# Designing an antibody against TnpV

The target is the TnpV protein from Selenomonas: MTEEEILHSHFGEWGSMRRDYLRRTQPEEWARMVREGIAEQYLRDYDDVVYDQFVQMTEEACRRDGVTEELKKRDVMKWIRAYNSVLAEVREILRYEVMPPIEEASM

The starting antibody Fv, numbered sequentially along each chain: VH: QVQLVQSGAEVKKPGASVKVSCKASGYKFLLYPMHWVRQAPGQGLEWMGWIEPGEGKTNFAQIFQGRVTLTRDTSISTAYMDLNRLKSDDTAVYYCARGPPPLGIRSIGNMQVWGAGTTVTVSS VL: DIQMTQSPSSLSASVGDRVTITCQASQDIRKYLNWYQQQPGKAPKLLIYDASTLQTGVPSRFSGSGSGTDFTFTISSLQPEDIGTYYCQQKYSGLTFGGGTKLEIK

Nothing here has been tested in the laboratory; all structures and binding effects are computed predictions.

## Variant 1

In CDR-H2, heavy-chain Gly56 grazes target Arg32, and Lys57 rests against target Glu29. Would you expect Gly56Arg with Lys57Pro to push affinity up or down?

Sharply down, by prediction, with no reliable bound structure. Arginine may repel target Arg32, while proline removes a positive charge near Glu29 and constrains the loop.

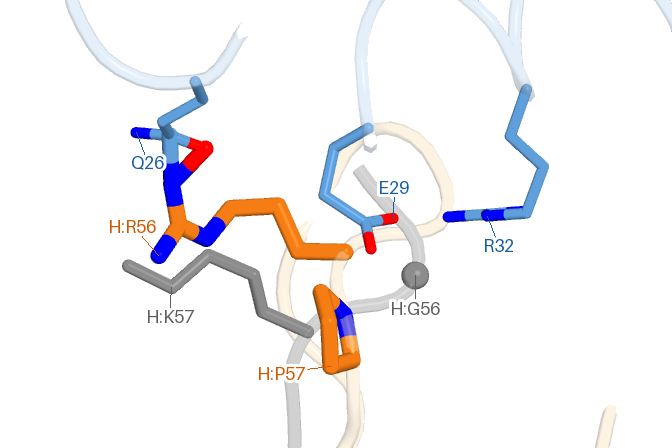
Heavy-chain Gly56Arg and Lys57Pro near target Gln26, Glu29 and Arg32, with old side chains gray, new ones orange and target residues blue. These views use one predicted model apiece and draw its polar contacts as dashes; the text counts only contacts that most of the models share.

## Variant 2

Heavy-chain Leu31 in CDR-H1 nestles among the target's helical Tyr42, Asp45, Tyr46 and Val49. In CDR-H3, the Gly104 backbone hydrogen-bonds to target Glu97. Good or bad for binding: Leu31Ala with Gly104Leu?

Very bad, the model predicts, and it cannot place the antibody with confidence. Alanine may be too small to cover this largely nonpolar patch, though the mutations are not separated.

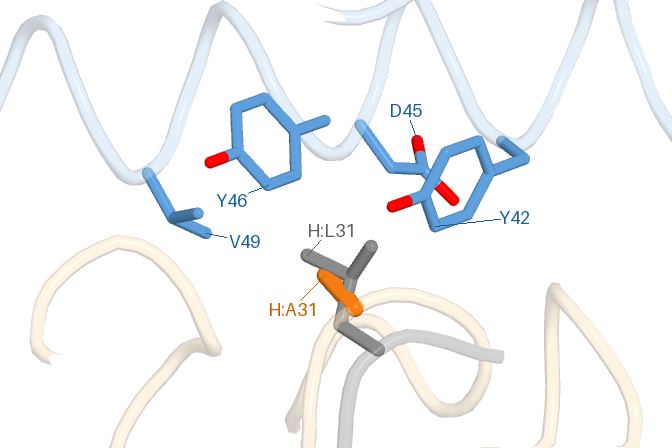
Heavy-chain Leu31Ala beside target Tyr42, Asp45, Tyr46 and Val49.

## Variant 3

Heavy-chain Lys28 forms salt bridges with target Asp45 and Asp48, and Pro101 touches target Val49. Heavy-chain Glu55 pairs with target Arg18, hydrogen-bonds to Tyr42 and, through backbone, Arg32, and touches Glu29. Do Lys28Asn, Glu55Lys and Pro101Val improve binding, or are they a liability?

They are a major predicted liability, leaving the pose uncertain. Removing one paired charge and reversing another near target Arg18 plausibly spoils the electrostatic match.

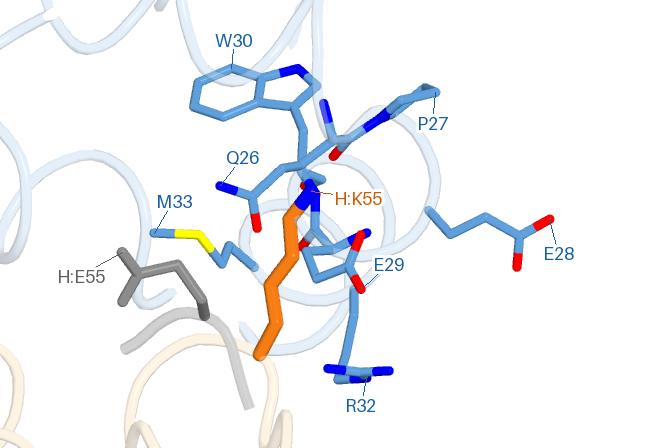
Heavy-chain Glu55Lys, overlaid on the parent's pose, near target Glu29, Arg32 and Met33.

## Variant 4

Heavy-chain Gly54 in CDR-H2 skims target Met33, Ile38 and Tyr42. In CDR-H3, Leu103 meets target Val50 and Gln53, and Ile105 meets target Glu104 and Met107. Do Gly54Ala, Leu103Ile and Ile105Leu reduce binding?

Yes, predicted binding falls steeply, and no trustworthy complex emerges. The swaps preserve hydrophobicity, so shape may be responsible: an added methyl group or a shifted branch can disrupt a close fit.

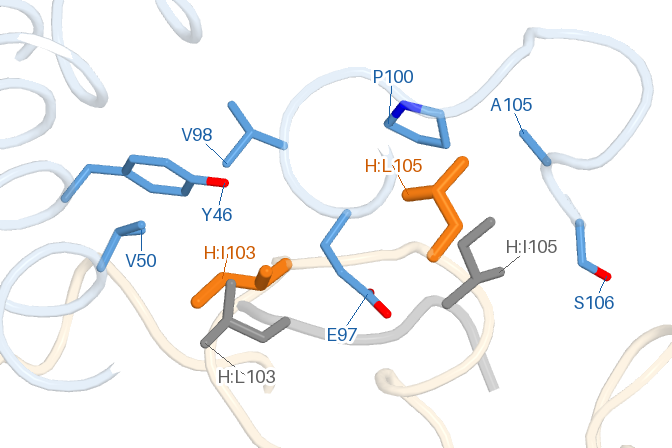
Heavy-chain Leu103Ile and Ile105Leu near target Tyr46, Val50, Glu97 and Pro100.

## Variant 5

Heavy-chain Leu30 lies against target Ile38, Gln41 and Tyr42, and Arg106 against target Met107. Which way would Leu30Gln with Arg106Ile move affinity?

Far down in the model, with the binding mode unresolved. Polar glutamine may suit the Ile38 and Tyr42 surface poorly, but losing the arginine could also matter.

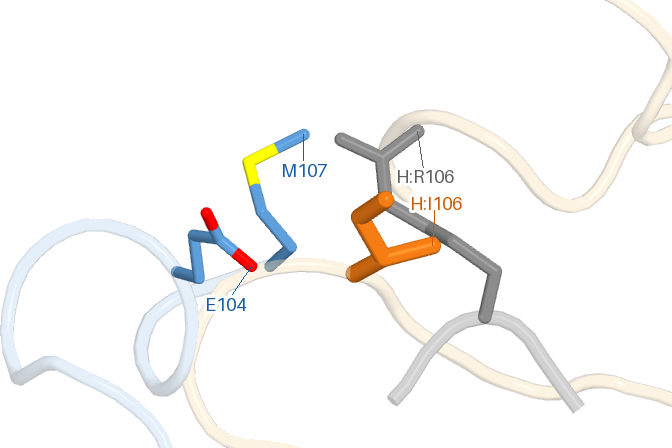
Heavy-chain Arg106Ile, overlaid on the parent's pose, near target Glu104 and Met107.

## Variant 6

Heavy-chain Gly54 sits by target Met33, Ile38 and Tyr42, while Leu103 contacts target Val50 and Gln53. Is Gly54Ala with Leu103Phe good or bad for binding?

Very bad, as computed, with no dependable placement. Either the methyl group or the rigid ring could crowd the target's helices.

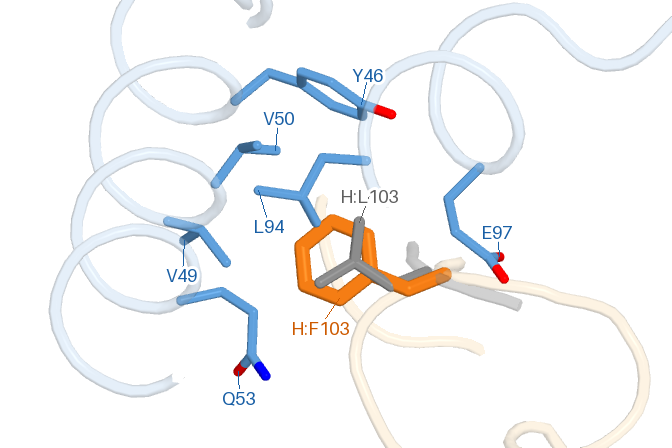
Heavy-chain Leu103Phe near target Tyr46, Val49, Val50 and Gln53.

## Variant 7

Heavy-chain Leu30 contacts target Ile38, Gln41 and Tyr42; Pro102 leans on target Tyr46, and Arg106 on target Met107. Are Leu30Ile, Pro102Tyr and Arg106Tyr an improvement or a liability?

A severe predicted liability, and the pose is unsettled. The tyrosines may be too bulky for CDR-H3 here, or isoleucine's branching may fit position 30 poorly.

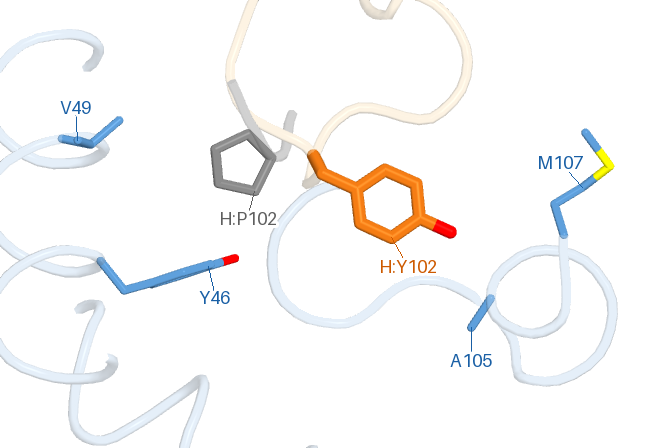
Heavy-chain Pro102Tyr near target Tyr46, Val49, Ala105 and Met107.

## Variant 8

Heavy-chain Gly54 brushes target Met33, Ile38 and Tyr42, and Ile105 touches Glu104 and Met107 in the target's terminal loop. Does Gly54Ala with Ile105Phe reduce binding?

Yes, greatly, according to the model, which finds no convincing arrangement. Gly54Ala recurs among the losses, suggesting little room there, although it always has company.

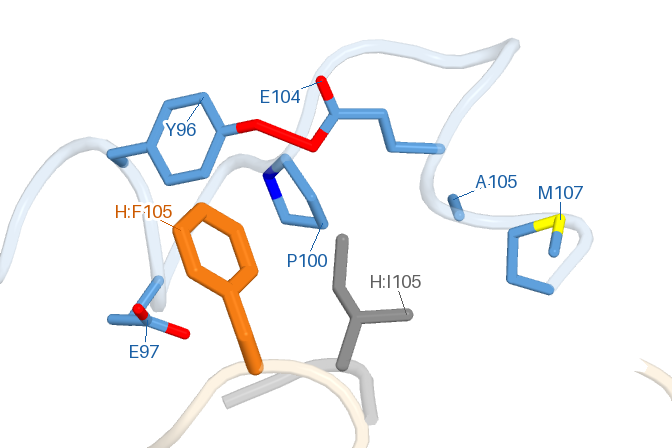
Heavy-chain Ile105Phe, overlaid on the parent's pose, near target Glu97, Glu104 and Met107.

## Variant 9

In CDR-H3, heavy-chain Pro102 touches target Tyr46, the Gly104 backbone bonds to target Glu97, and Gln112 makes no lasting contact. Do Pro102Gly, Gly104Ser and Gln112Glu send affinity up or down?

A long way down, by prediction, without a credible pose. Extra negative charge may be unwelcome near this acidic target, but the contacts do not identify a cause.

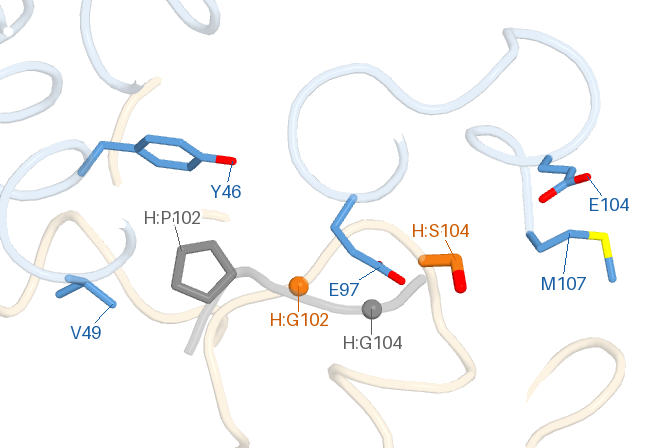
Heavy-chain Gly104Ser and Pro102Gly, overlaid on the parent's pose, near target Tyr46, Val49 and Glu97.

## Variant 10

Heavy-chain Leu31 contacts target Tyr42, Asp45, Tyr46 and Val49, while Glu52 in CDR-H2 has no stable target partner. Good or bad for binding: Leu31Met with Glu52Gln?

Good, the model predicts, and this becomes the parent sequence. Met31 keeps the same neighbors, and Gln52 stays out of contact. Heavy-chain Lys28 loses its salt bridge to target Asp45, while Glu55 and Ile105 slip off target Glu29 and Glu104, respectively. The contacts do not explain the gain; methionine's flexibility or the removed negative charge might.

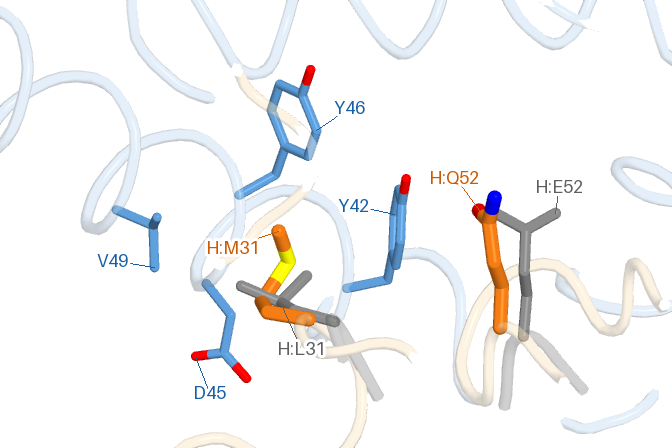
Heavy-chain Leu31Met and Glu52Gln, with target Tyr42, Asp45, Tyr46 and Val49.

## Variant 11

Heavy-chain Gly56 and Gly104 now only graze target Arg32 and Glu97, respectively. Does Gly56Ala with Gly104Leu improve binding, or is it a liability?

Neither; predicted binding is about level, and the parent sequence stays. Ala56 settles against target Arg32 and Leu104 against Glu97. Heavy-chain Leu103 also reaches target Val49, and Ile105 gains contact with Met107, without evident benefit. Leucine's tolerance here points toward Leu31Ala as the trouble in variant 2, though the parents differ.

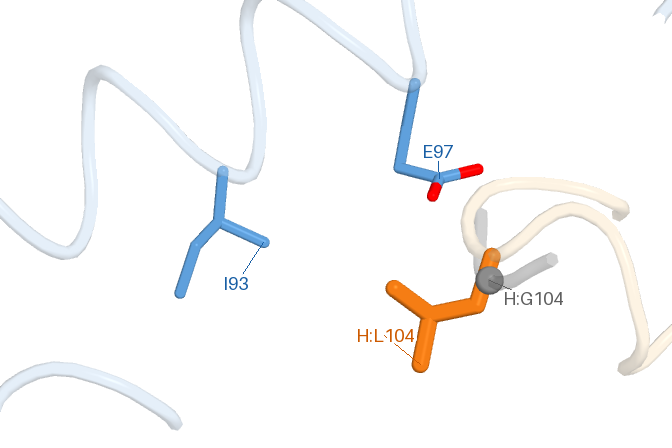
Heavy-chain Gly104Leu beside target Ile93 and Glu97.

## Variant 12

Heavy-chain Leu103 rests on target Val50 and Gln53, and Gly104 lies just beside target Glu97. Does Leu103Glu with Gly104Glu reduce binding?

Yes, heavily in the prediction, with no secure pose. The carboxylates probably repel target Glu97 and suit nonpolar Val50 poorly.

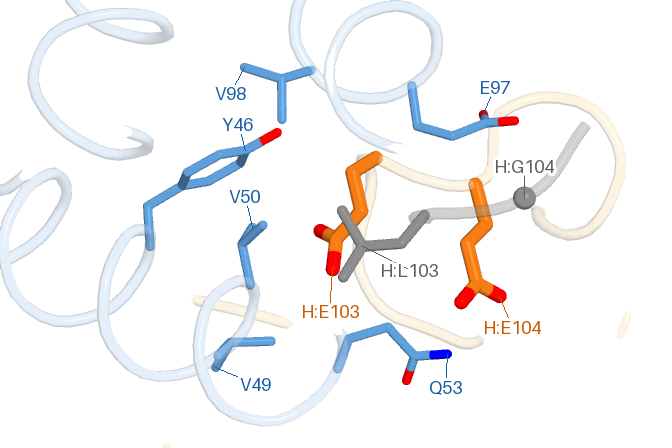
Heavy-chain Leu103Glu and Gly104Glu, overlaid on the parent's pose, near target Val50, Gln53 and Glu97.

## Variant 13

Heavy-chain Glu55 pairs with target Arg18 and hydrogen-bonds to Tyr42 and Arg32. Light-chain Gly94 in CDR-L3 skims target Met107. Would heavy-chain Glu55Pro with light-chain Gly94Asn raise or lower affinity?

Neither, it seems from the model, so the parent sequence is kept. Pro55 gives up the salt bridge and Tyr42 hydrogen bond, but retains the backbone bond to Arg32 and lies against target Glu29, Met33 and Tyr42. Light-chain Asn94 remains marginal, and heavy-chain Arg72 no longer sits near the like charge of target Arg32. Nonpolar contact may offset the lost bonds.

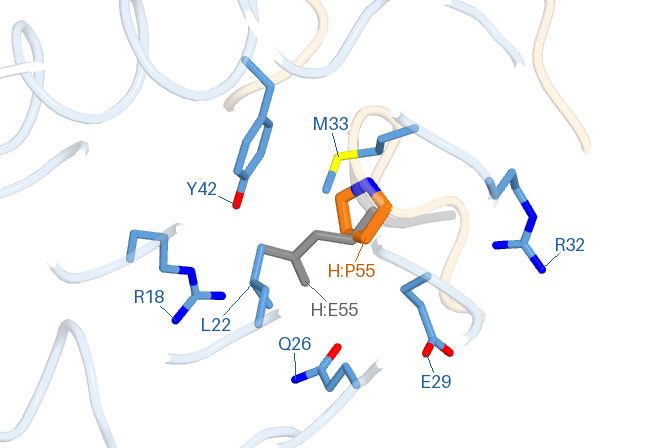
Heavy-chain Glu55Pro among target Arg18, Glu29, Arg32, Met33 and Tyr42.

## Variant 14

Heavy-chain Phe29 has no persistent target contact, and Gly54 lightly touches target Met33, Ile38 and Tyr42. Is Phe29Tyr with Gly54Ala good or bad for binding?

Bad, as modelled. Tyr29 finds no partner. Ala54 presses on target Tyr42, while heavy-chain Glu55 loses its hydrogen bond and contact with that ring. The methyl group appears to displace a useful neighbor, consistent with the earlier Gly54Ala losses.

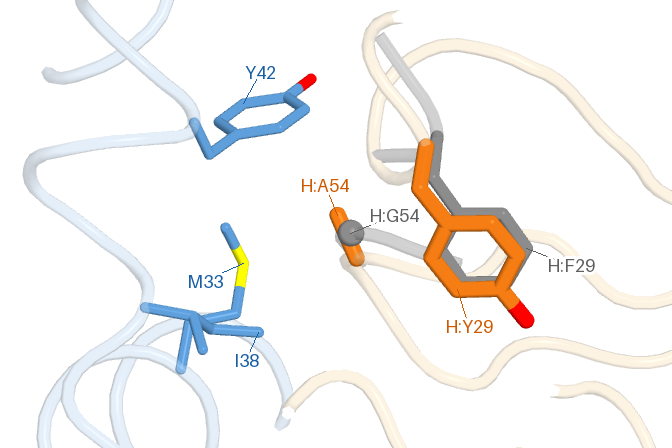
Heavy-chain Gly54Ala and Phe29Tyr, with target Met33, Ile38 and Tyr42.

## Variant 15

Heavy-chain Met31 spans target Tyr42, Asp45, Tyr46 and Val49, and Gly104 makes glancing contact with target Glu97. Is Met31Val with Gly104Ser an improvement or a liability?

A predicted improvement, and the new parent sequence. Val31 releases Tyr42 but holds the rest of the patch, and Ser104 makes a backbone hydrogen bond to Glu97. Heavy-chain Lys28 trades target Asp48 for Asp45 and touches Val49, while heavy-chain Asn59 bonds to the target's Met107 backbone. Compact side chains may let the loops seat better, though neither mutation can claim the gain alone.

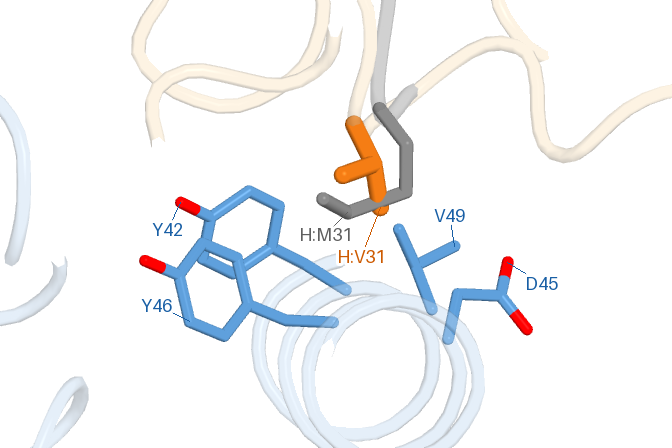
Heavy-chain Met31Val beside target Tyr42, Asp45, Tyr46 and Val49.

## Variant 16

Heavy-chain Leu30 contacts target Gln41 and Tyr42, and Leu103 contacts target Val50 and Gln53. Does Leu30Gly with Leu103Gln reduce binding?

Yes, a large drop is predicted, and the complex becomes uncertain. Both mutations remove hydrophobic surface that probably helps seat the loops against the target's helix.

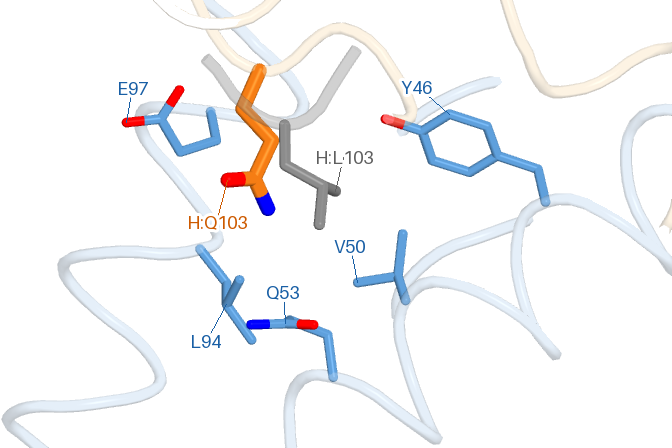
Heavy-chain Leu103Gln, overlaid on the parent's pose, near target Tyr46, Val50 and Gln53.

## Variant 17

The heavy-chain Gly54 backbone now hydrogen-bonds to target Arg32, which Gly56 brushes. Do you expect Gly54Arg with Gly56Thr to move affinity up or down?

Steeply down, the model says, offering no reliable pose. Arginine likely crowds a site where even alanine seems unwelcome, and brings positive charge toward target Arg32.

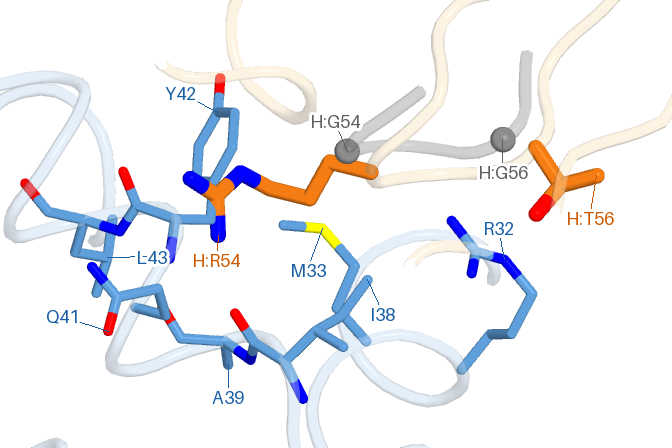
Heavy-chain Gly54Arg and Gly56Thr, overlaid on the parent's pose, near target Arg32, Met33, Ile38 and Tyr42.

## Variant 18

Heavy-chain Gly56 grazes target Arg32, Pro101 touches target Val49, and Pro102 skims target Tyr46 and Glu97. Good or bad for binding: Gly56Leu, Pro101Leu and Pro102Gly?

Good, by prediction, and all are kept. Leu56 lies along target Arg32, Leu101 covers Tyr46, Val49 and Val50, and Gly102 stays marginal. Heavy-chain Ser104 and Arg106 reach target Tyr96, and Ile105 makes a backbone bond with target Glu104. Heavy-chain Glu55 loses its bond to Arg32, and Leu103 leaves Val50 and Gln53. Removing the prolines may let CDR-H3 rearrange, with Leu101 taking over the nonpolar patch.

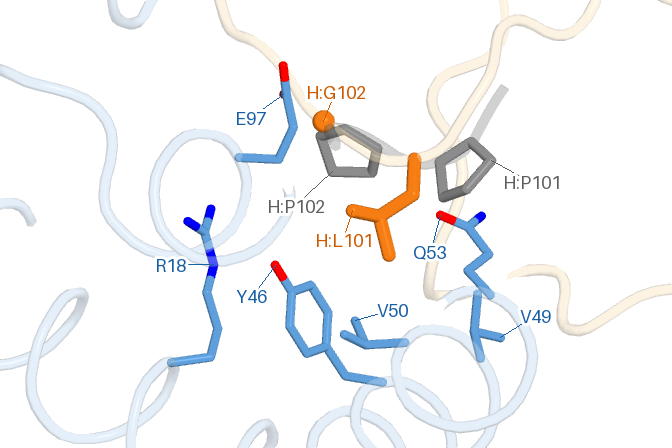
Heavy-chain Pro101Leu and Pro102Gly near target Tyr46, Val49, Val50 and Glu97.

## The resulting design

Variant 18 is the best overall, with a confidently modelled interface and predicted binding far above the start. It carries heavy-chain Leu31Val, Glu52Gln, Gly56Leu, Pro101Leu, Pro102Gly and Gly104Ser.

Its sequence: VH: QVQLVQSGAEVKKPGASVKVSCKASGYKFLVYPMHWVRQAPGQGLEWMGWIQPGELKTNFAQIFQGRVTLTRDTSISTAYMDLNRLKSDDTAVYYCARGPLGLSIRSIGNMQVWGAGTTVTVSS VL: DIQMTQSPSSLSASVGDRVTITCQASQDIRKYLNWYQQQPGKAPKLLIYDASTLQTGVPSRFSGSGSGTDFTFTISSLQPEDIGTYYCQQKYSGLTFGGGTKLEIK

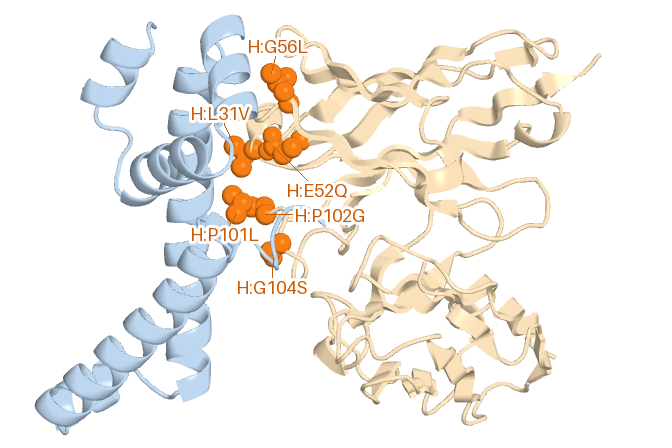
The final complex, with the target pale blue, the antibody pale orange and changed side chains as orange spheres.

## What this target wants

The predictions favor aliphatic side chains at heavy-chain positions 30, 31 and 101, covering the target's helical face from Gln41 to Val50. Leucine suits 30 and 101, and valine or methionine suits 31. Heavy-chain Leu56 adds nonpolar contact with target Arg32.

Around this core, heavy-chain Lys28, Glu55 and framework Arg72 pair with target Asp45, Arg18 and Glu36, respectively, although proline is tolerated at 55. In CDR-H3, Ser104 and Ser107 hydrogen-bond to target Glu97, while Leu103 and Ile105 make backbone bonds with the target's terminal loop.

Because mutations came in groups, the cautions are inferences. The predictions favor keeping heavy-chain Gly54 and Leu103, and avoiding small or polar residues at 30, alanine at 31, positive charge at 54 to 56, and acidic residues or added aromatic bulk in CDR-H3.